Side-chain replacements in a nanobody against an archaeal nucleotidyltransferase domain-containing protein

The site on this archaeal nucleotidyltransferase domain-containing protein posed a mixed chemical problem. Hydrophobic side chains from helices and loops lay alongside aspartates, a glutamate and arginines, so a binder had to cover nonpolar surface while accommodating nearby charges. All structures and binding outcomes described here were computational estimates, and none was measured.

Target sequence: MVRTINTNVSEFIKKVKKKLNPEKIILFGSRARDDYLEDSDYDFVIISAEFKGMHFHDRIVRVLRLMKKPFPLDVICLTPEEFKSSLNKITILREAVNEGITI

Starting nanobody (VHH) sequence: QVQLVESGGGLVQAGGSLRLSCAASGFTFSLSNMGWYRQAPGKEREFVAAISFFNGRTYYADSVKGRFTISRDNAKNTVYLQMNSLKPEDTAVYYCAVILTMRSLSDDLYAYWGQGTQVTVSS

Residues were numbered sequentially along each chain, not by an antibody scheme. In each round, a script made one replacement in the incumbent, the best binder up to that point.

Round 1. M102H altered a CDR3 residue whose backbone was hydrogen-bonded to target D74. Compared with the incumbent, predicted binding was weaker, and the starting design was kept. The variant could not be placed reliably on the target. A backbone bond does not require methionine, but the stiffer, more polar histidine may have fitted this position less well.

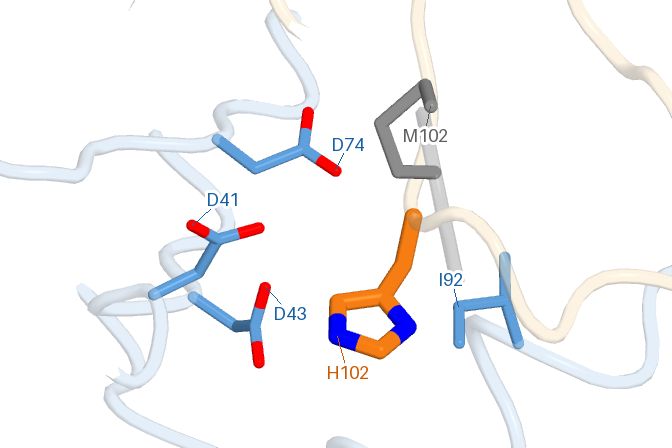
M102H near target D41, D43, D74 and I92, with the old side chain gray, the new one orange and target residues blue. Only one of the repeated predictions is pictured each time, with dashes for its possible hydrogen bonds; some don't hold up in repeat predictions, and the text doesn't count them.

Round 2. L100A shortened a CDR3 leucine that rested against target F56, H57 and I60. With this replacement, the binder likely ranked alongside the incumbent, which stayed in place. Alanine reached only F56, suggesting that leucine's additional contacts contributed little net benefit.

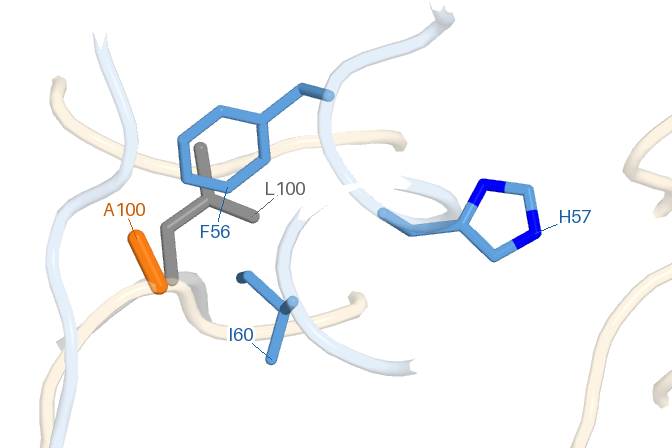
L100A with target F56, H57 and I60.

Round 3. F53W enlarged a CDR2 aromatic residue that lay on target L64. In terms of binding, it presumably made the design far superior to the incumbent, and it was carried forward. Tryptophan covered target L64 and M67 and formed a hydrogen bond to the backbone of target L73. Binder L31 also gained contact with target L64, and binder R103 with target F28. The indole probably suited this spot because it offered both a broader nonpolar face and an NH donor, which phenylalanine lacks.

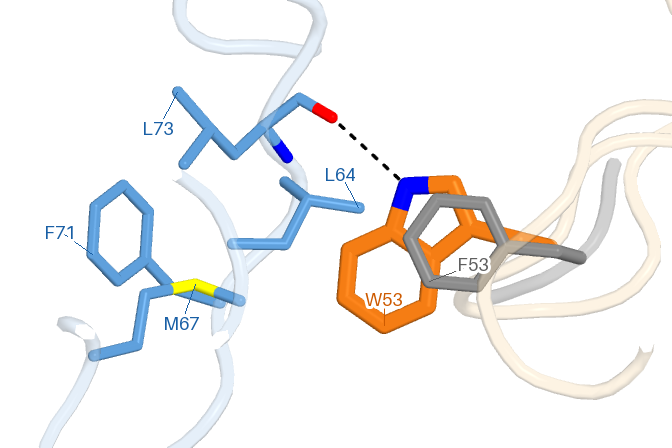
F53W with target L64, M67, F71 and L73.

Round 4. Y110L removed a CDR3 ring that leaned on target F56. Modeling suggested that the binder gained affinity, and this variant became the incumbent. Leucine made no persistent contact with the target, and binder S104 lost its contact with target I92. The contacts therefore did not explain the gain, although an effect on loop conformation was possible.

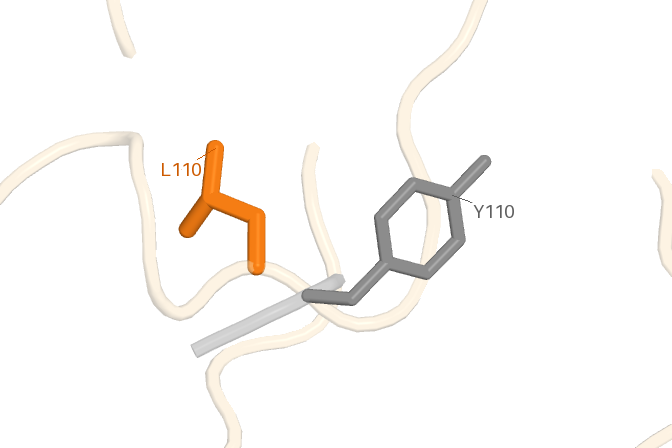
Y110L with the old binder superimposed on the new pose and no target residue close enough to be drawn.

Round 5. T101N exchanged a CDR3 threonine that hydrogen-bonded to target D74 and touched target I76. The replacement yielded a binder predicted to be equivalent to the incumbent, and threonine was retained. Asparagine preserved the I76 contact but not the hydrogen bond, a loss with no evident cost in this background.

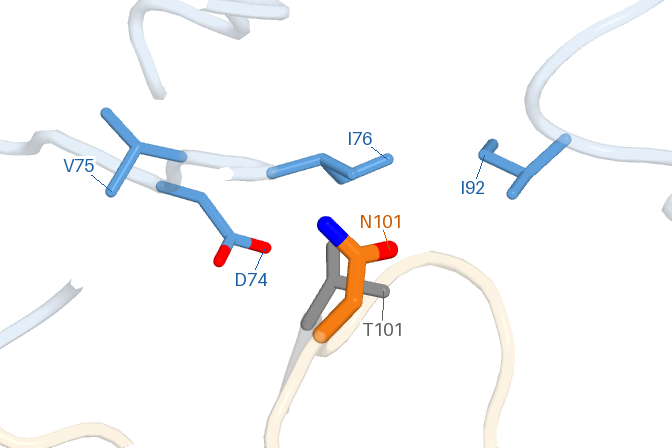
T101N with target D74, V75, I76 and I92.

Round 6. F54R replaced a CDR2 phenylalanine that lay against target P70, F71 and P72. Predicted binding was far weaker than the incumbent's, and the variant was discarded. No dependable binding pose emerged. A flexible, charged side chain was probably a poor substitute for a flat ring on this nonpolar, proline-rich loop.

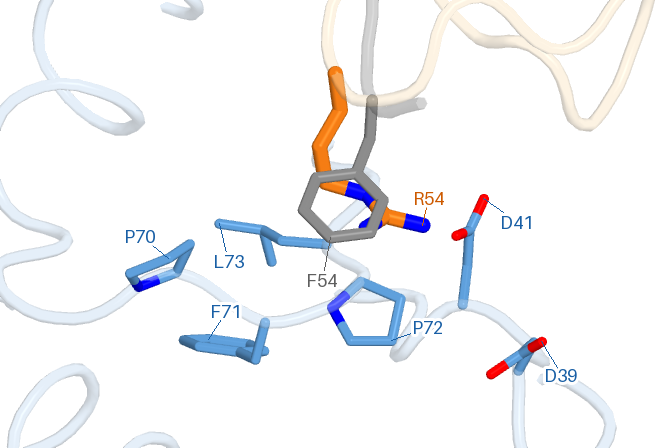
F54R with target D39, D41, P70, F71, P72 and L73.

Round 7. L100K put a charge in place of the CDR3 leucine, then in contact with target F56 and I60. The resulting binder likely ranked below the incumbent and was not kept. Lysine touched only F56. Because alanine had given up I60 without penalty, the likelier cause was the long, charged side chain beside a hydrophobic patch.

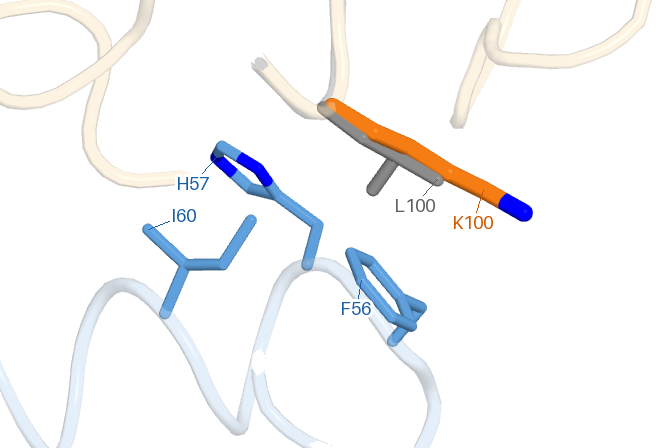
L100K with target F56, H57 and I60.

Round 8. R103H changed a CDR3 arginine that contacted target F28, D43 and I92, forming a salt bridge with D43. As a binder, the variant was presumably inferior to the incumbent, so arginine stayed. Histidine retained F28 and I92 and made a backbone hydrogen bond to target D74, but the salt bridge disappeared. Shorter and mostly neutral, histidine seemed unable to replace arginine's reach and charge.

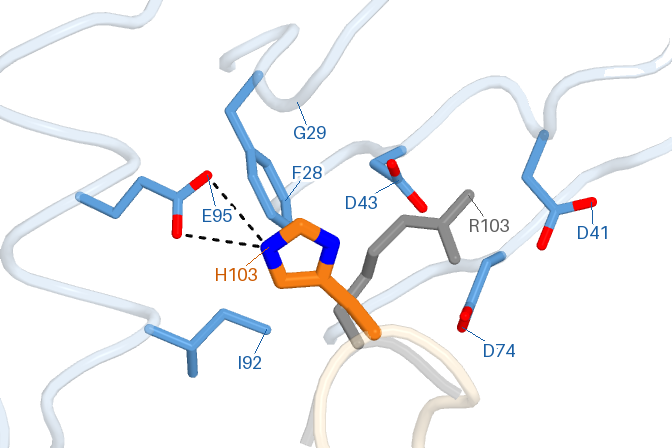
R103H with target F28, G29, D41, D43, D74, I92 and E95.

Round 9. A111Y enlarged a CDR3 alanine that only grazed target H57. According to the modeling, the binder lost affinity, and the incumbent stood. Tyrosine settled against target F56. Binder L31 and S104 gained contact with target V61 and I92, respectively, while binder V98 parted from target H57. The bulky ring may have shifted the binder into a less favorable fit despite the added contacts.

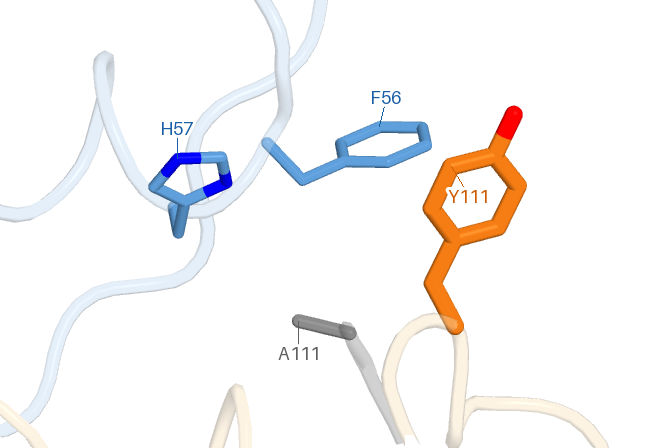
A111Y with target F56 and H57.

Round 10. L31I moved the branch point of a CDR1 side chain that met target L64 and R65. This yielded a much looser binder in the prediction, and leucine was kept. Isoleucine touched target V61 and L64 but no longer R65. Branching next to the backbone may have fitted this helix poorly, though the modest change in contacts hardly accounted for so large a loss.

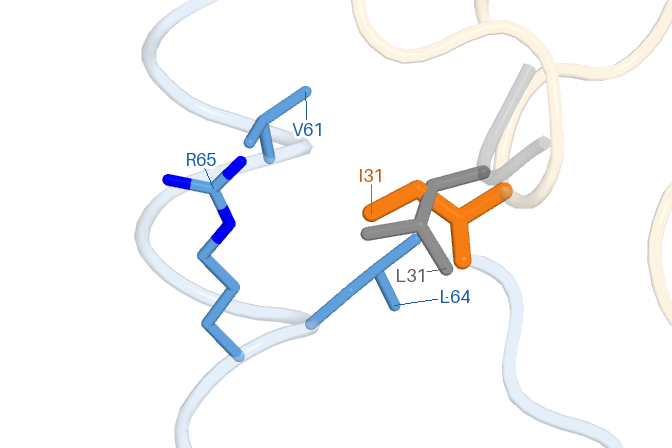
L31I with target V61, L64 and R65.

Round 11. L109F introduced a ring at a CDR3 position where leucine touched target I90. Against the incumbent, computed binding was stronger, and the replacement was adopted alongside F53W and Y110L. Phenylalanine spanned target I90 and I92, so its larger face probably covered this hydrophobic patch more completely.

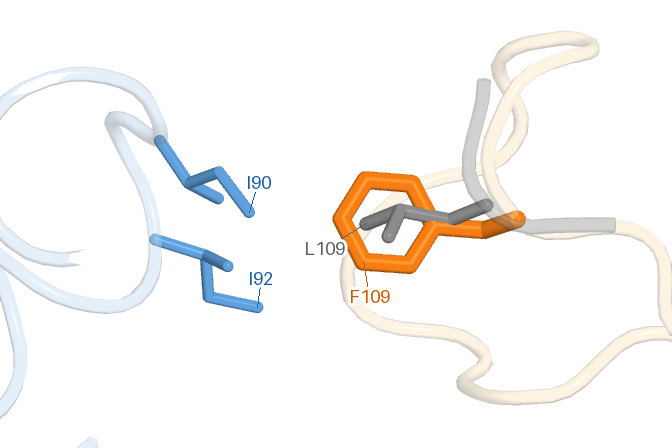
L109F with target I90 and I92.

Round 12. L100F enlarged the CDR3 leucine, which now contacted target F56, H57 and I60. With it, the binder likely ranked far below the incumbent, and leucine remained. Phenylalanine held F56 and I60 but lost H57. Since alanine had lost H57 harmlessly, crowding by the rigid ring was the more plausible cause. Together with the lysine result, this suggested limited room for bulk and little tolerance of charge.

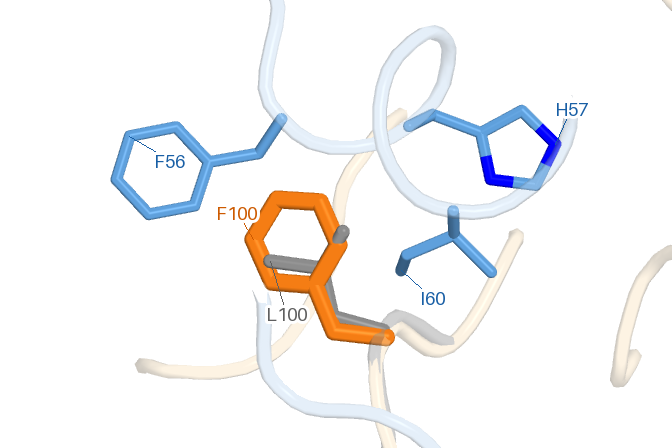
L100F with target F56, H57 and I60.

Round 13. F54Y added a hydroxyl to the CDR2 ring lying on target P70, F71 and P72. It presumably left binding on par with the incumbent's, and it was not adopted. Tyrosine made the same contacts, consistent with the ring doing the work and the hydroxyl adding little.

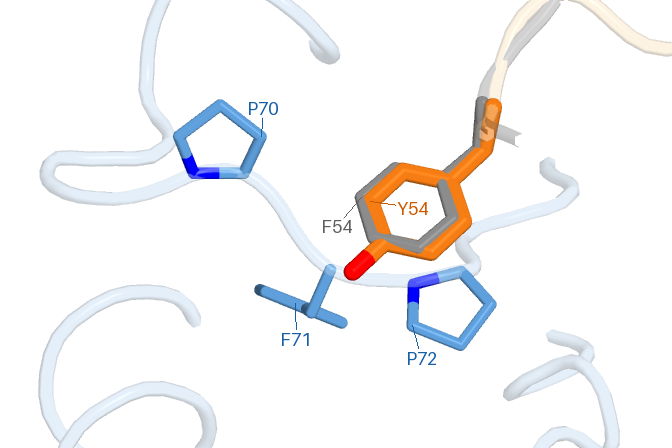
F54Y with target P70, F71 and P72.

Round 14. F54V substituted a small branched side chain for the same ring on target P70, F71 and P72. Modeling indicated a loss of affinity, and the incumbent was unchanged. Valine reached only P72. Binder W53 also lost its hydrogen bond to target L73, and binder T101 its contact with target I76. Without the ring, this part of the binder appeared to sit less snugly.

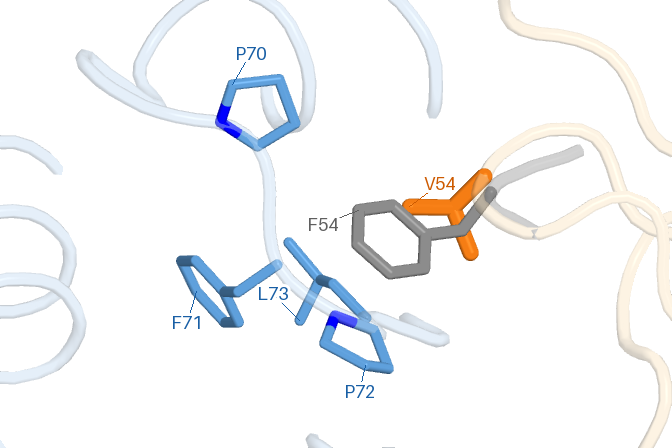
F54V with target P70, F71, P72 and L73.

Round 15. F27L replaced a CDR1 phenylalanine resting on target H57. The resulting binder was predicted to match the incumbent, which was retained. Leucine merely brushed H57, implying that close contact from this position was dispensable.

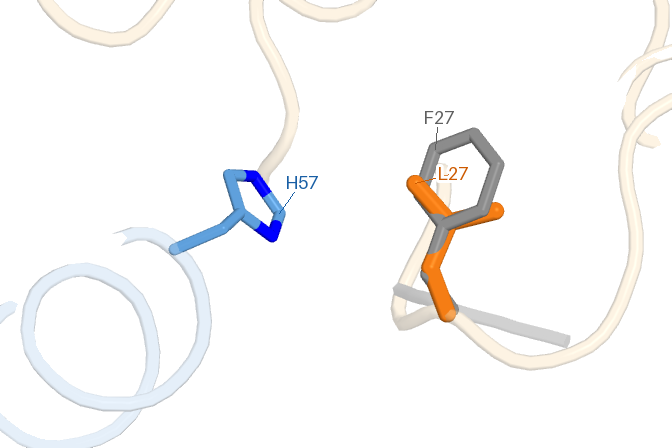
F27L with target H57.

Round 16. F54M placed a flexible nonpolar chain where the CDR2 ring met target P70, F71 and P72. Relative to the incumbent, expected binding was weaker, and phenylalanine stayed. Methionine reached the same residues, yet binder W53 lost its hydrogen bond to target L73, and binder L31 left target L64. A rigid ring may have been needed to hold these other contacts in register.

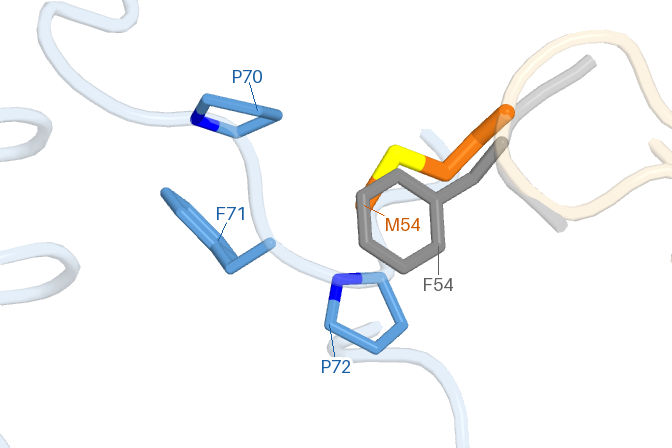
F54M with target P70, F71 and P72.

Round 17. F109E exchanged the CDR3 ring on target I90 and I92 for a carboxylate. This binder likely ranked far below the incumbent and was set aside. Glutamate found no lasting target contact, probably because the isoleucines offered its charge no partner. Elsewhere, binder S32 and V98 lost their interactions with target H57 while binder V2 gained one, and binder L31 moved from target L64 to V61.

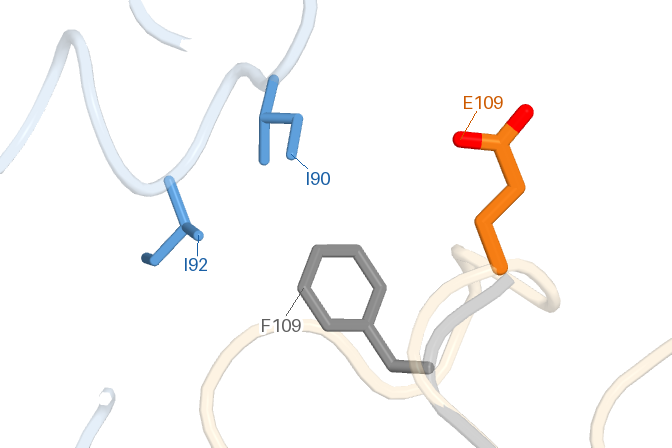
F109E with target I90 and I92.

Round 18. F54I installed a branched aliphatic residue in place of the CDR2 ring on target P70, F71 and P72. It presumably made binding inferior to the incumbent's, and it was not carried forward. Isoleucine preserved those contacts, but, as with valine, binder W53 lost its bond to target L73 and binder T101 no longer touched target I76. Across the variants at this position, aromatic shape seemed to matter beyond hydrophobicity alone.

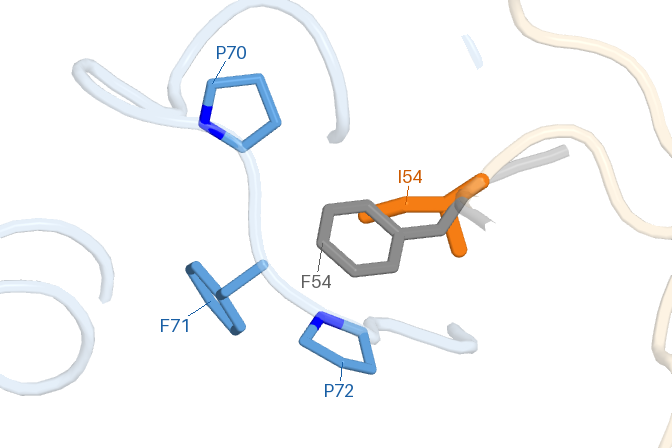
F54I with target P70, F71 and P72.

Round 19. T101N was tried again, now with L109F present, at the CDR3 threonine that hydrogen-bonded to target D74 and touched target I76. Modeling suggested that the binder lost affinity, so threonine was kept. Asparagine maintained both interactions, leaving the loss unexplained by contacts. The contrast with round 5 suggested that the effect depended on the surrounding loop.

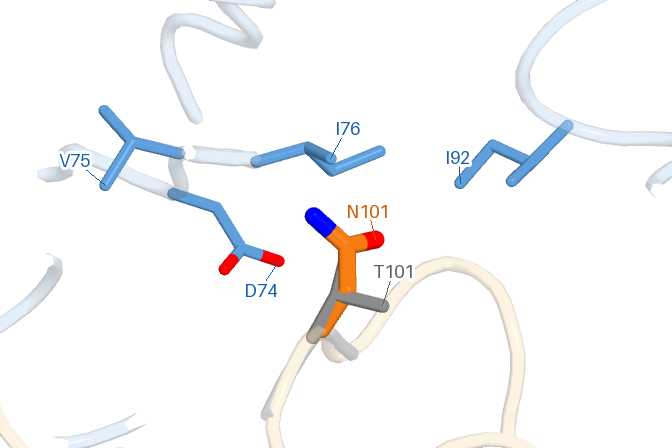
T101N with target D74, V75, I76 and I92.

The best design overall, reached in round 11, carried F53W+L109F+Y110L. It had a confidently modeled interface and was predicted to bind far better than the starting nanobody.

Final sequence: QVQLVESGGGLVQAGGSLRLSCAASGFTFSLSNMGWYRQAPGKEREFVAAISWFNGRTYYADSVKGRFTISRDNAKNTVYLQMNSLKPEDTAVYYCAVILTMRSLSDDFLAYWGQGTQVTVSS

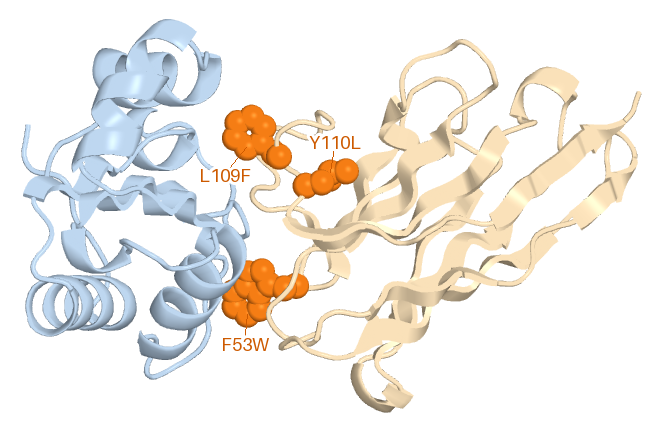
The whole final complex, with the target pale blue, the binder pale orange and side chains that differ from the start shown as orange spheres.

For this target, the predictions favored aromatic rings at three binder positions: tryptophan at 53, covering target L64 and M67 and bonding to the L73 backbone; phenylalanine or tyrosine at 54, against target P70, F71 and P72; and phenylalanine at 109, across target I90 and I92. They also favored binder R103, paired with target D43 and E95 in the final model, and binder T101 and M102 beside target D74. Leucine was preferred to isoleucine at binder position 31 and to tyrosine at 110. Position 100 accepted leucine or alanine, and position 27 phenylalanine or leucine. The predictions argued against charged replacements facing nonpolar surface at binder positions 54, 100 and 109, aliphatic substitutes at 54, and bulky rings at 100 and 111.